# Side-chain changes in a minibinder against FlgP

## The starting design

The starting design is a 63-residue minibinder modelled against a mostly helical surface of the flagellar protein FlgP from Alteromonadales.

Target sequence: MEPQDYPVLSAIGYAPIKAQRGATDSTKMLMAIKASKLDAYRELTEQVYGQKVDGSQTLSNFILSDERLSSSVQGVIRGARVIKSYPVGDDLYATELELDFKRVYDIYLSTARPKRVKDVHYY

Starting binder sequence: MEELVKEFMEEVKEKGIDNSEDAFYEMLDFFEENGIDLASEEGDALFDDLIFDVLEYLIKIAQ

Here is the predicted structure of the unmutated complex.
């Protein structure tokens, strides 16, 4: 059964501002923005890999043994949209990402589905 | 640019970096060692490239 309503995944990454390296507040803010972006992509990647794609099996079950699947999924994650970027309270910066899981699931279907013969050309 | 990403990832593996926070500080050290300004267009583009390679690696070793 194909899912008709794929989840839209959202991830929020955080980083401290004052603890960052830099001689000025502006430099510390730049570092916090970048650190929060890394943290957001880390969270998003964990959410994507944790999605169930075949019964109880998650995408992570297939990634380790299939470098093409891994590379293709990372390419989709890289295309995730930054929807918010903002300070939180006195000392945190947050980056929020959004990704339509359909893009990942389509790659899984074309690459990893074992009941389809791998030598079928429309893959 | 691909040579720099490869060099960074070799350093990550050699130092045994296993979490994203430590990886970020290694990125900062790497930029400083190579004279790359993180605020520049070149630095920003390289930072984005490093994110995805390091995250792929970290997830693999967490298995």
């Amino acid at each position: 059964m194909e899912p008709q309503d794929y989840p839209v995944l959202s991830a929020i990454g955080y980083a401290p501002i004052k603890a960052q390296r830099g001689a000025t507040d502006s430099t510390k803010m730049l570092m916090a923005i970048k650190a929060s972006k890394l943290d957001a992509y880390r969270e998003l990647t964990e959410q994507v890999y944790g999605q169930k794609v075949d019964g109880s099996q998650t995408l992570s079950n297939f990634i380790l043994s299939d470098e093409r699947l891994s590379s293709s999924v990372q390419g989709v994650i890289r295309g995730a949209r930054v929807i918010k970027s903002y300070p939180v309270g006195d000392d945190l910066y947050a980056t929020e990402l959004e990704l339509d899981f359909k893009r990942v699931y389509d790659i899984y279907l074309s690459t990893a589905r074992p009941k389809r013969v791998k030598d079928v050309h429309y893959y | 640019m691909e040579e720099l990403v490869k060099e960074f990832m070799e350093e990550v593996k050699e130092k045994g970096i296993d979490n994203s926070e430590d990886a970020f500080y290694e990125m900062l050290d790497f930029f400083e060692e190579n004279g790359i300004d993180l605020a520049s267009e070149e630095g920003d583009a390289l930072f984005d490239d490093l994110i995805f390679d390091v995250l792929e690696y970290l997830i693999k070793i967490a298995q």

The binder presents its second and third helices. Its F24, L28, I51, F52 and L55 cover a patch formed by target M31, A35, L38, Y41 and I77. Around them, binder D29, D44, D48 and D49 form salt bridges with target R21, K34, K37 and R78, respectively.

All structures are predictions, and the binding outcomes are computed from their interfaces, not measured. Each variant is built on and compared with the incumbent, the best design up to that point.

## E56S

Binder E56, in helix 3, hydrogen-bonds to target S70 and rests against target Q74. With serine here, predicted binding is essentially unchanged, and the incumbent stays. The shorter side chain only grazes those residues, suggesting that the glutamate's contacts add little.

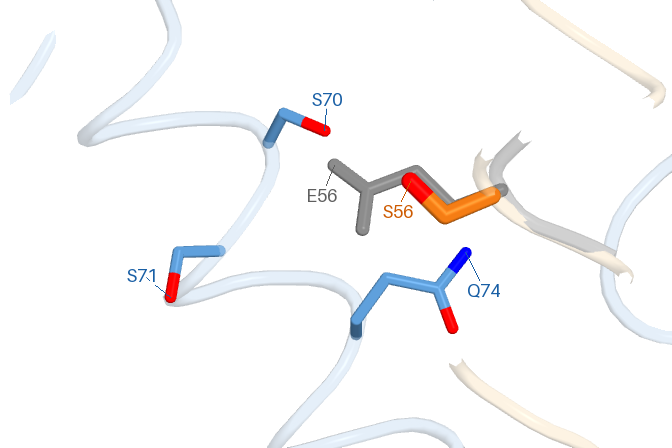
Close-up of E56S, with the old side chain gray, the new one orange, and target S70, S71 and Q74 blue. In every panel, a dashed line is a polar contact in that particular model; the text goes by what most predictions agree on, which may be fewer bonds.

## I59Y

Tyrosine replaces binder I59, which touches target T45 and Y49 from late in helix 3. The modelled interface improves, and I59Y is carried forward. The ring lies against target Y49 and S60, and its longer reach probably covers this surface better. Elsewhere, binder M27 gains contact with target L38 and binder E56 hydrogen-bonds to target Q74, while binder I51 leaves target K37.

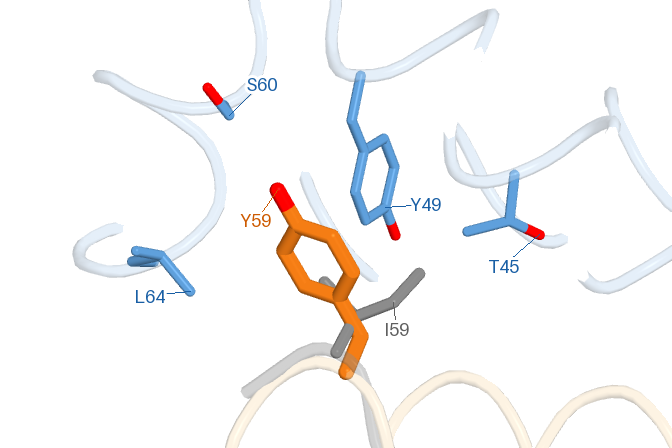
I59Y beside target T45, Y49, S60 and L64.

## F24I

In the incumbent, binder F24 in helix 2 sits among target M31, K34, A35 and L38. The isoleucine variant is predicted to bind much more weakly and is discarded. I24 reaches only target A35 and L38, and binder M27 loses target L38. A smaller, branched side chain apparently cannot fill the space the ring occupies.

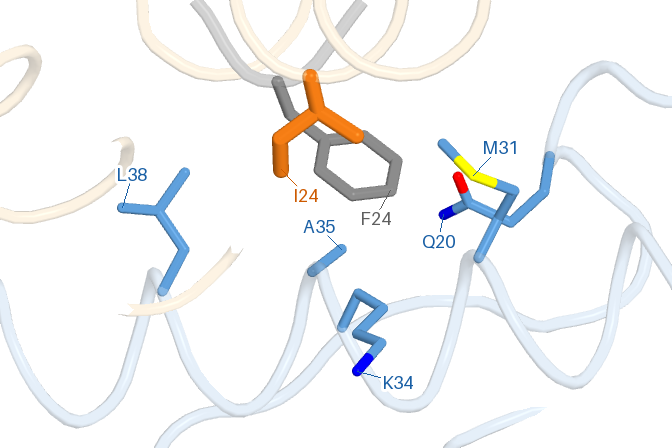
F24I with target Q20, M31, K34, A35 and L38.

## F24T and D29E

The same binder phenylalanine becomes threonine, while binder D29, salt-bridged to target R21 from helix 2, becomes glutamate. The modelled interaction gets weaker, and neither change is kept. T24 touches only target A35, and E29 finds no lasting partner despite retaining the charge. Lost nonpolar contact and the broken bridge may both contribute.

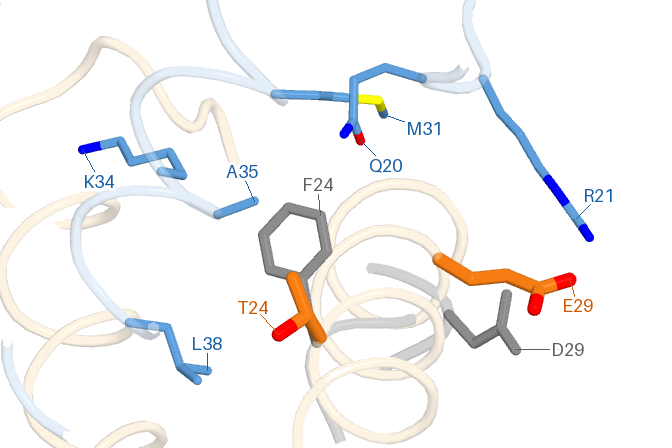
F24T and D29E with target Q20, R21, M31, K34, A35 and L38.

## Q63D

The binder's last residue, Q63, lies against target L64 and is changed to aspartate. The result is a poorer predicted binder, so glutamine stays. D63 still touches the leucine, and the contacts do not explain the decline. One possibility is that added negative charge is unfavorable beside a nonpolar side chain.

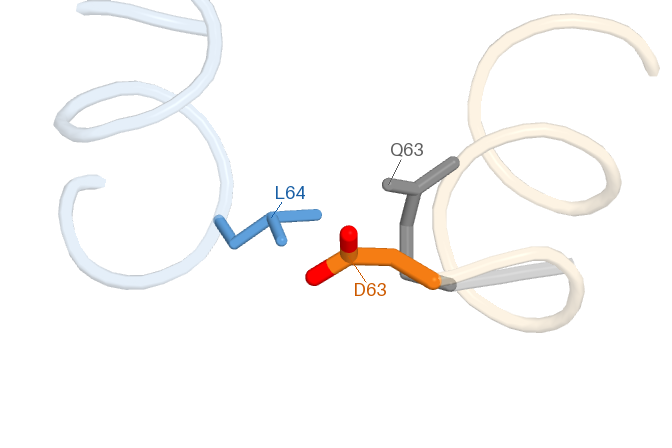
Q63D next to target L64.

## Y25W and D44N

Binder Y25, which brushes target A19, Q20 and R21 from helix 2, becomes tryptophan. Binder D44, which bridges to target K34 from helix 3, becomes asparagine. The modelled interface is about as good as before, and the incumbent stands. W25 leans on target R21, and N44 hydrogen-bonds to target K34. Both changes may be neutral, or their effects may cancel.

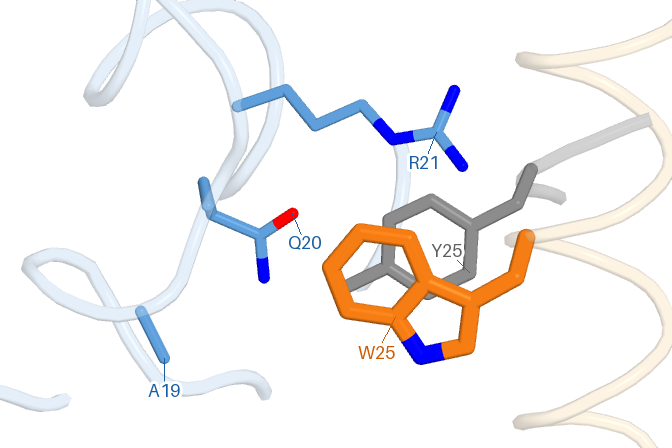
Y25W near target A19, Q20 and R21.

## D49Q

Glutamine replaces binder D49, the helix 3 salt-bridge partner of target R78. Predicted binding holds about level, and the change is not adopted. Q49 makes only glancing contact with the arginine, so this bridge appears dispensable.

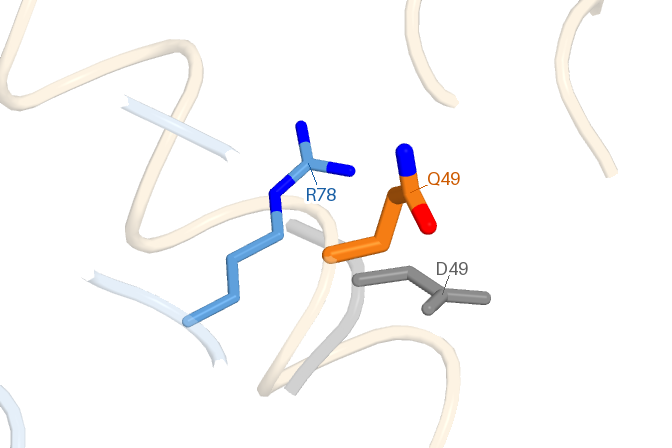
D49Q opposite target R78.

## D49S

The same binder aspartate, paired with target R78, now becomes serine. Again the modelled interaction hardly changes, and the incumbent is retained. S49 hydrogen-bonds to the arginine. Charge seems unnecessary here, perhaps because water competes for the charged groups and leaves the bridge little net benefit.

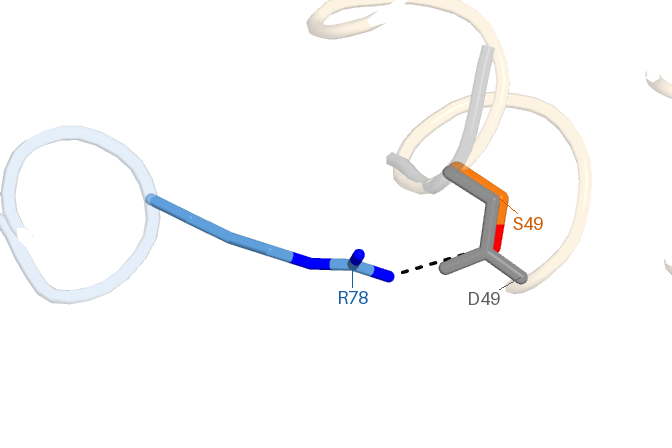
D49S opposite target R78.

## F24L and L28P

Leucine replaces binder F24 at the patch of target M31, K34, A35 and L38, and proline replaces binder L28, which touches target R21 and M31. The pair is predicted to weaken binding and is dropped. L24 misses target K34, P28 keeps the same partners, and binder M27 loses target L38. Either the missing ring or proline's tendency to disturb a helix could be responsible.

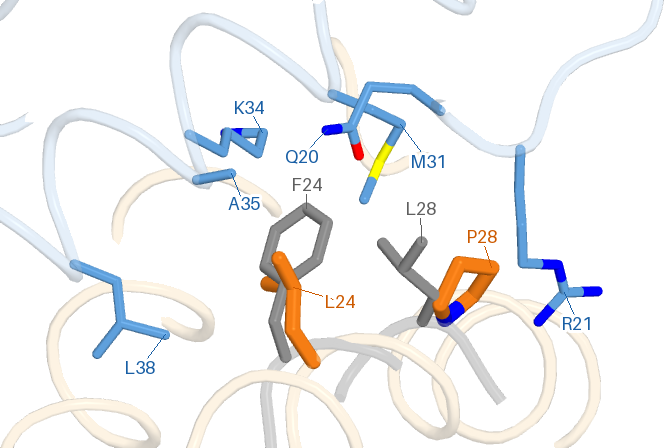
F24L and L28P with target Q20, R21, M31, K34, A35 and L38.

## D49N and E56V

Binder D49, bridged to target R78, becomes asparagine. Binder E56, which in the incumbent hydrogen-bonds to target Y49, S70 and Q74, becomes valine. This variant is predicted to bind about as tightly as the incumbent and does not displace it. N49 hydrogen-bonds to target R78, while V56 and binder F52 touch target Q74. The result fits the tolerance seen earlier at both changed positions.

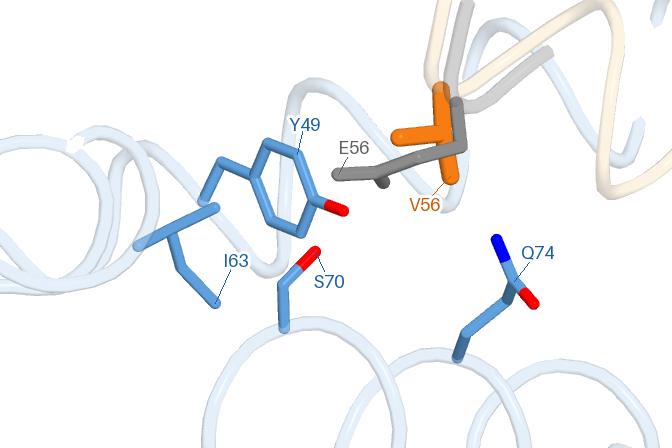
E56V among target Y49, I63, S70 and Q74.

## Y25D and I51M

Aspartate replaces binder Y25, which only skims target A19, Q20 and R21. Methionine replaces binder I51, which meets target L38 and Y41 from helix 3. The modelled interaction gets stronger, and both changes enter the incumbent.

D25 forms a salt bridge and a backbone hydrogen bond with target R21. M51 keeps the isoleucine's partners and also reaches target K37. Nearby, binder F52 trades target I77 for Q74, and binder F24 loses target M31. A complementary charge and a longer, flexible nonpolar chain are both plausible benefits, but neither is tested alone.

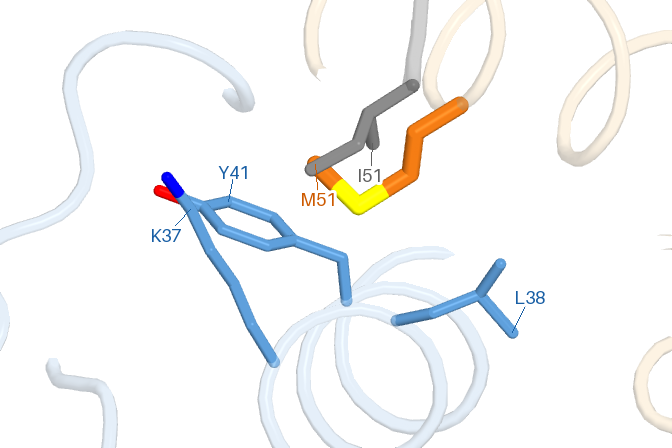
I51M against target K37, L38 and Y41.

## M27Y

Binder M27, in helix 2, has only marginal contact with target L38 and is changed to tyrosine. The modelled interface deteriorates sharply, so methionine stays. Y27 does settle against the leucine, but binder D25 loses its bridge to target R21, binder L28 leaves target M31, and binder F52 loses a backbone hydrogen bond to target Q74. Some other contacts form, suggesting that the bulky ring shifts the binder into a less favorable fit.

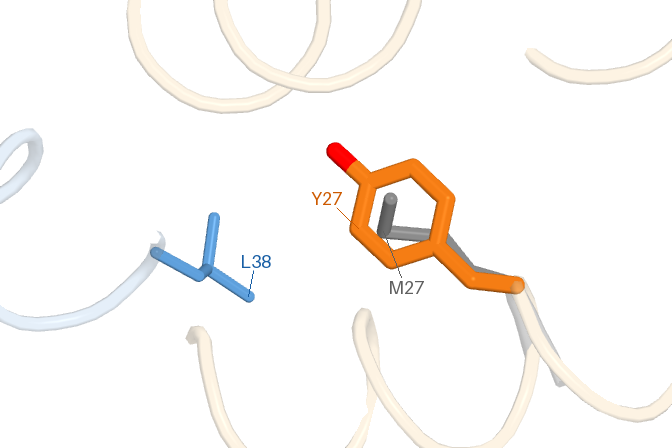
M27Y beside target L38.

## F31H and K60F

Histidine replaces binder F31, a helix 2 residue with no persistent target contact. Phenylalanine replaces binder K60, which touches target L64 and hydrogen-bonds to target S70 from late in helix 3. The variant is predicted to bind more tightly and becomes the incumbent.

Binder F60 nestles among target Y49, S60, I63 and L64, a largely nonpolar surface that probably suits a ring better than a charged lysine. Binder D53 also takes over from E56 in hydrogen-bonding to target Q74. H31 does not engage the target, so the contacts point toward K60F, although an indirect effect of F31H cannot be excluded.

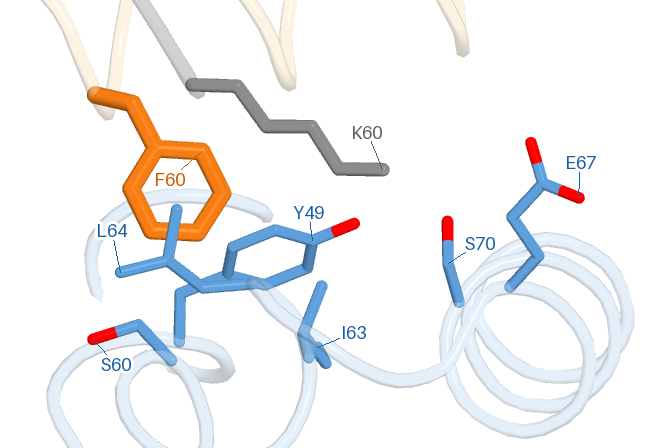
K60F among target Y49, S60, I63, L64, E67 and S70.

## D25S and D29S

Binder D25 and D29, both salt-bridged to target R21, become serines. Predicted binding remains much the same, and the incumbent keeps its aspartates. S25 preserves the backbone hydrogen bond to the arginine, and S29 also hydrogen-bonds to it. Neutral polar partners appear sufficient, which cautions against crediting the earlier gain to the charge of D25.

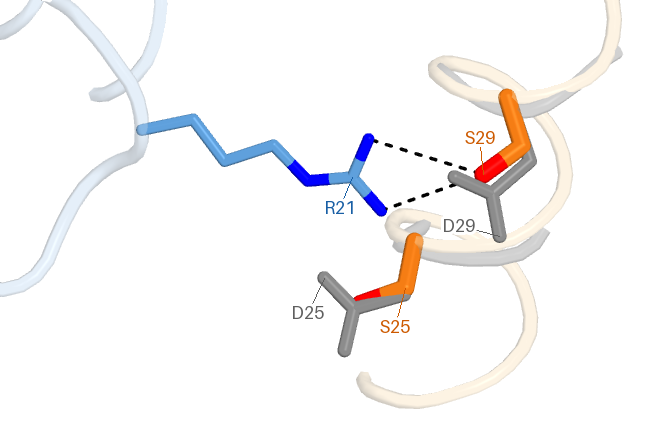
D25S and D29S around target R21.

## D49W and L55W

Tryptophans replace binder D49, which pairs with target R78, and binder L55, which sits against target L38, Y41 and R42 in helix 3. This is a far poorer predicted binder, and it is set aside. W49 has no stable partner. W55 keeps the leucine's neighbors and hydrogen-bonds to the backbone of target L38, while the binder's own L38, in a loop, loses target K34. Crowding at binder position 55 is plausible, but the substitutions tolerated at 49 were all smaller and polar, so either tryptophan may be costly.

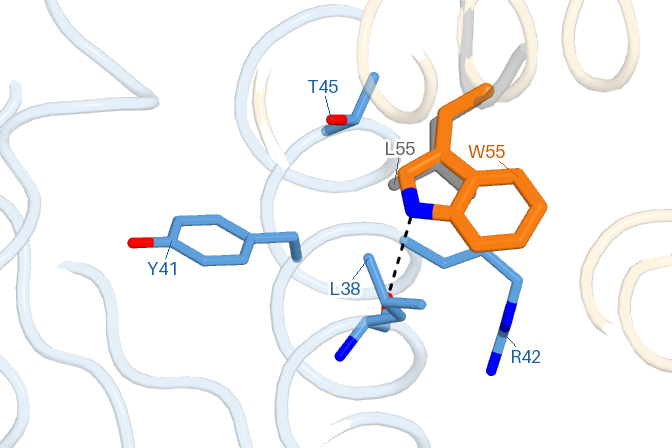
L55W against target L38, Y41, R42 and T45.

## E56L and F60Y

Binder E56, now hydrogen-bonded to target Y49 and S70, becomes leucine. Binder F60, lodged among target Y49, S60, I63 and L64, becomes tyrosine. Together the changes are predicted to weaken binding, and neither is retained. L56 touches target Y49 without the hydrogen bonds, and Y60 keeps only target L64. Since binder position 56 tolerated earlier changes, a hydroxyl that displaces the ring is a reasonable inference, though this variant does not isolate it.

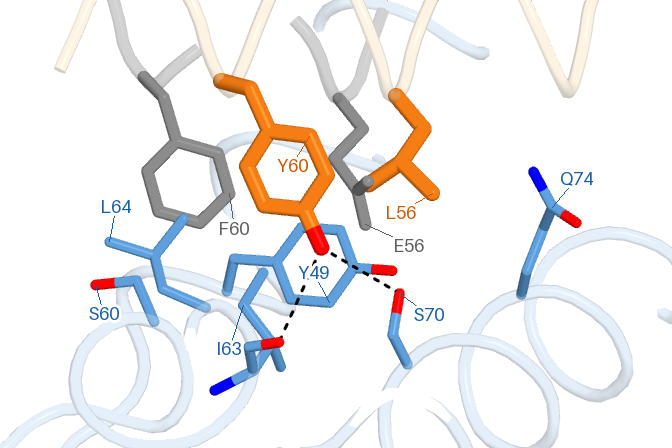
E56L and F60Y with target Y49, S60, I63, L64, S70 and Q74.

## L28Y and F52Y

Tyrosines replace binder L28, which contacts target R21 and M31, and binder F52, which contacts target Y41, Q74, I77 and R78. The modelled interaction gets much weaker, leaving the incumbent in place. Both tyrosines keep the old partners, and binder D25 loses its backbone hydrogen bond to target R21. That hardly accounts for so large a decline; extra bulk or a poorly accommodated hydroxyl may contribute.

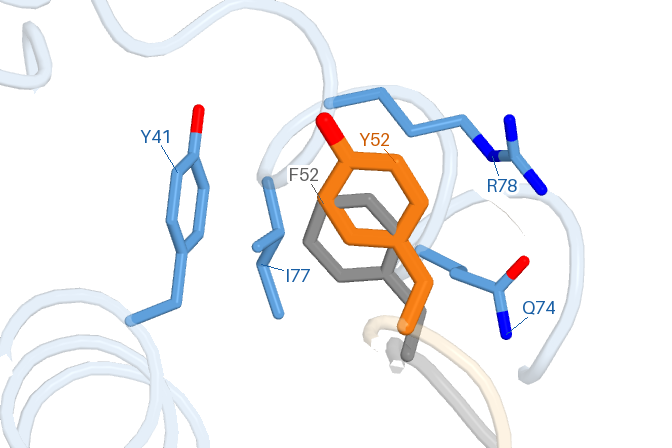
F52Y among target Y41, Q74, I77 and R78.

## The final design

The best design overall is the one obtained with F31H and K60F, which also carries I59Y, Y25D and I51M. It is predicted to bind far more tightly than the start, and its interface is modelled with confidence.

Final binder sequence: MEELVKEFMEEVKEKGIDNSEDAFDEMLDFHEENGIDLASEEGDALFDDLMFDVLEYLYFIAQ

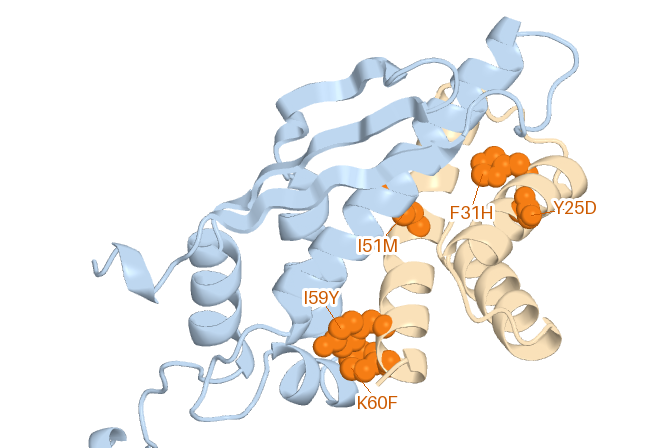
The whole final complex, with the target pale blue, the binder pale orange, and side chains that differ from the start as orange spheres.

## What FlgP wants from a binder

The predictions favor a closely fitted nonpolar center. Phenylalanine at binder position 24 covers target K34, A35 and L38, and every variant lacking it fares worse. Binder M27, L28, M51, F52 and L55 extend this surface from target M31 to Y41 and I77. Toward the end of helix 3, aromatic rings are favored: tyrosine at binder position 59 against target E46, Y49 and S60 and, on the evidence of paired changes, phenylalanine at 60 against target Y49, S60, I63 and L64.

The polar rim is more forgiving. Binder aspartates face target R21, K34, K37 and R78, but variants with neutral polar residues at binder positions 25, 29, 44 or 49 hold level, and position 56 accepts serine or valine. Binder D48 is untested.

The predictions argue against shrinking binder F24, placing tyrosine at 27 or ending the chain with aspartate. Paired changes also cast doubt, less specifically, on proline or tyrosine at binder position 28, glutamate at 29, tryptophan at 49 or 55, leucine at 56, and an added hydroxyl at 52 or 60.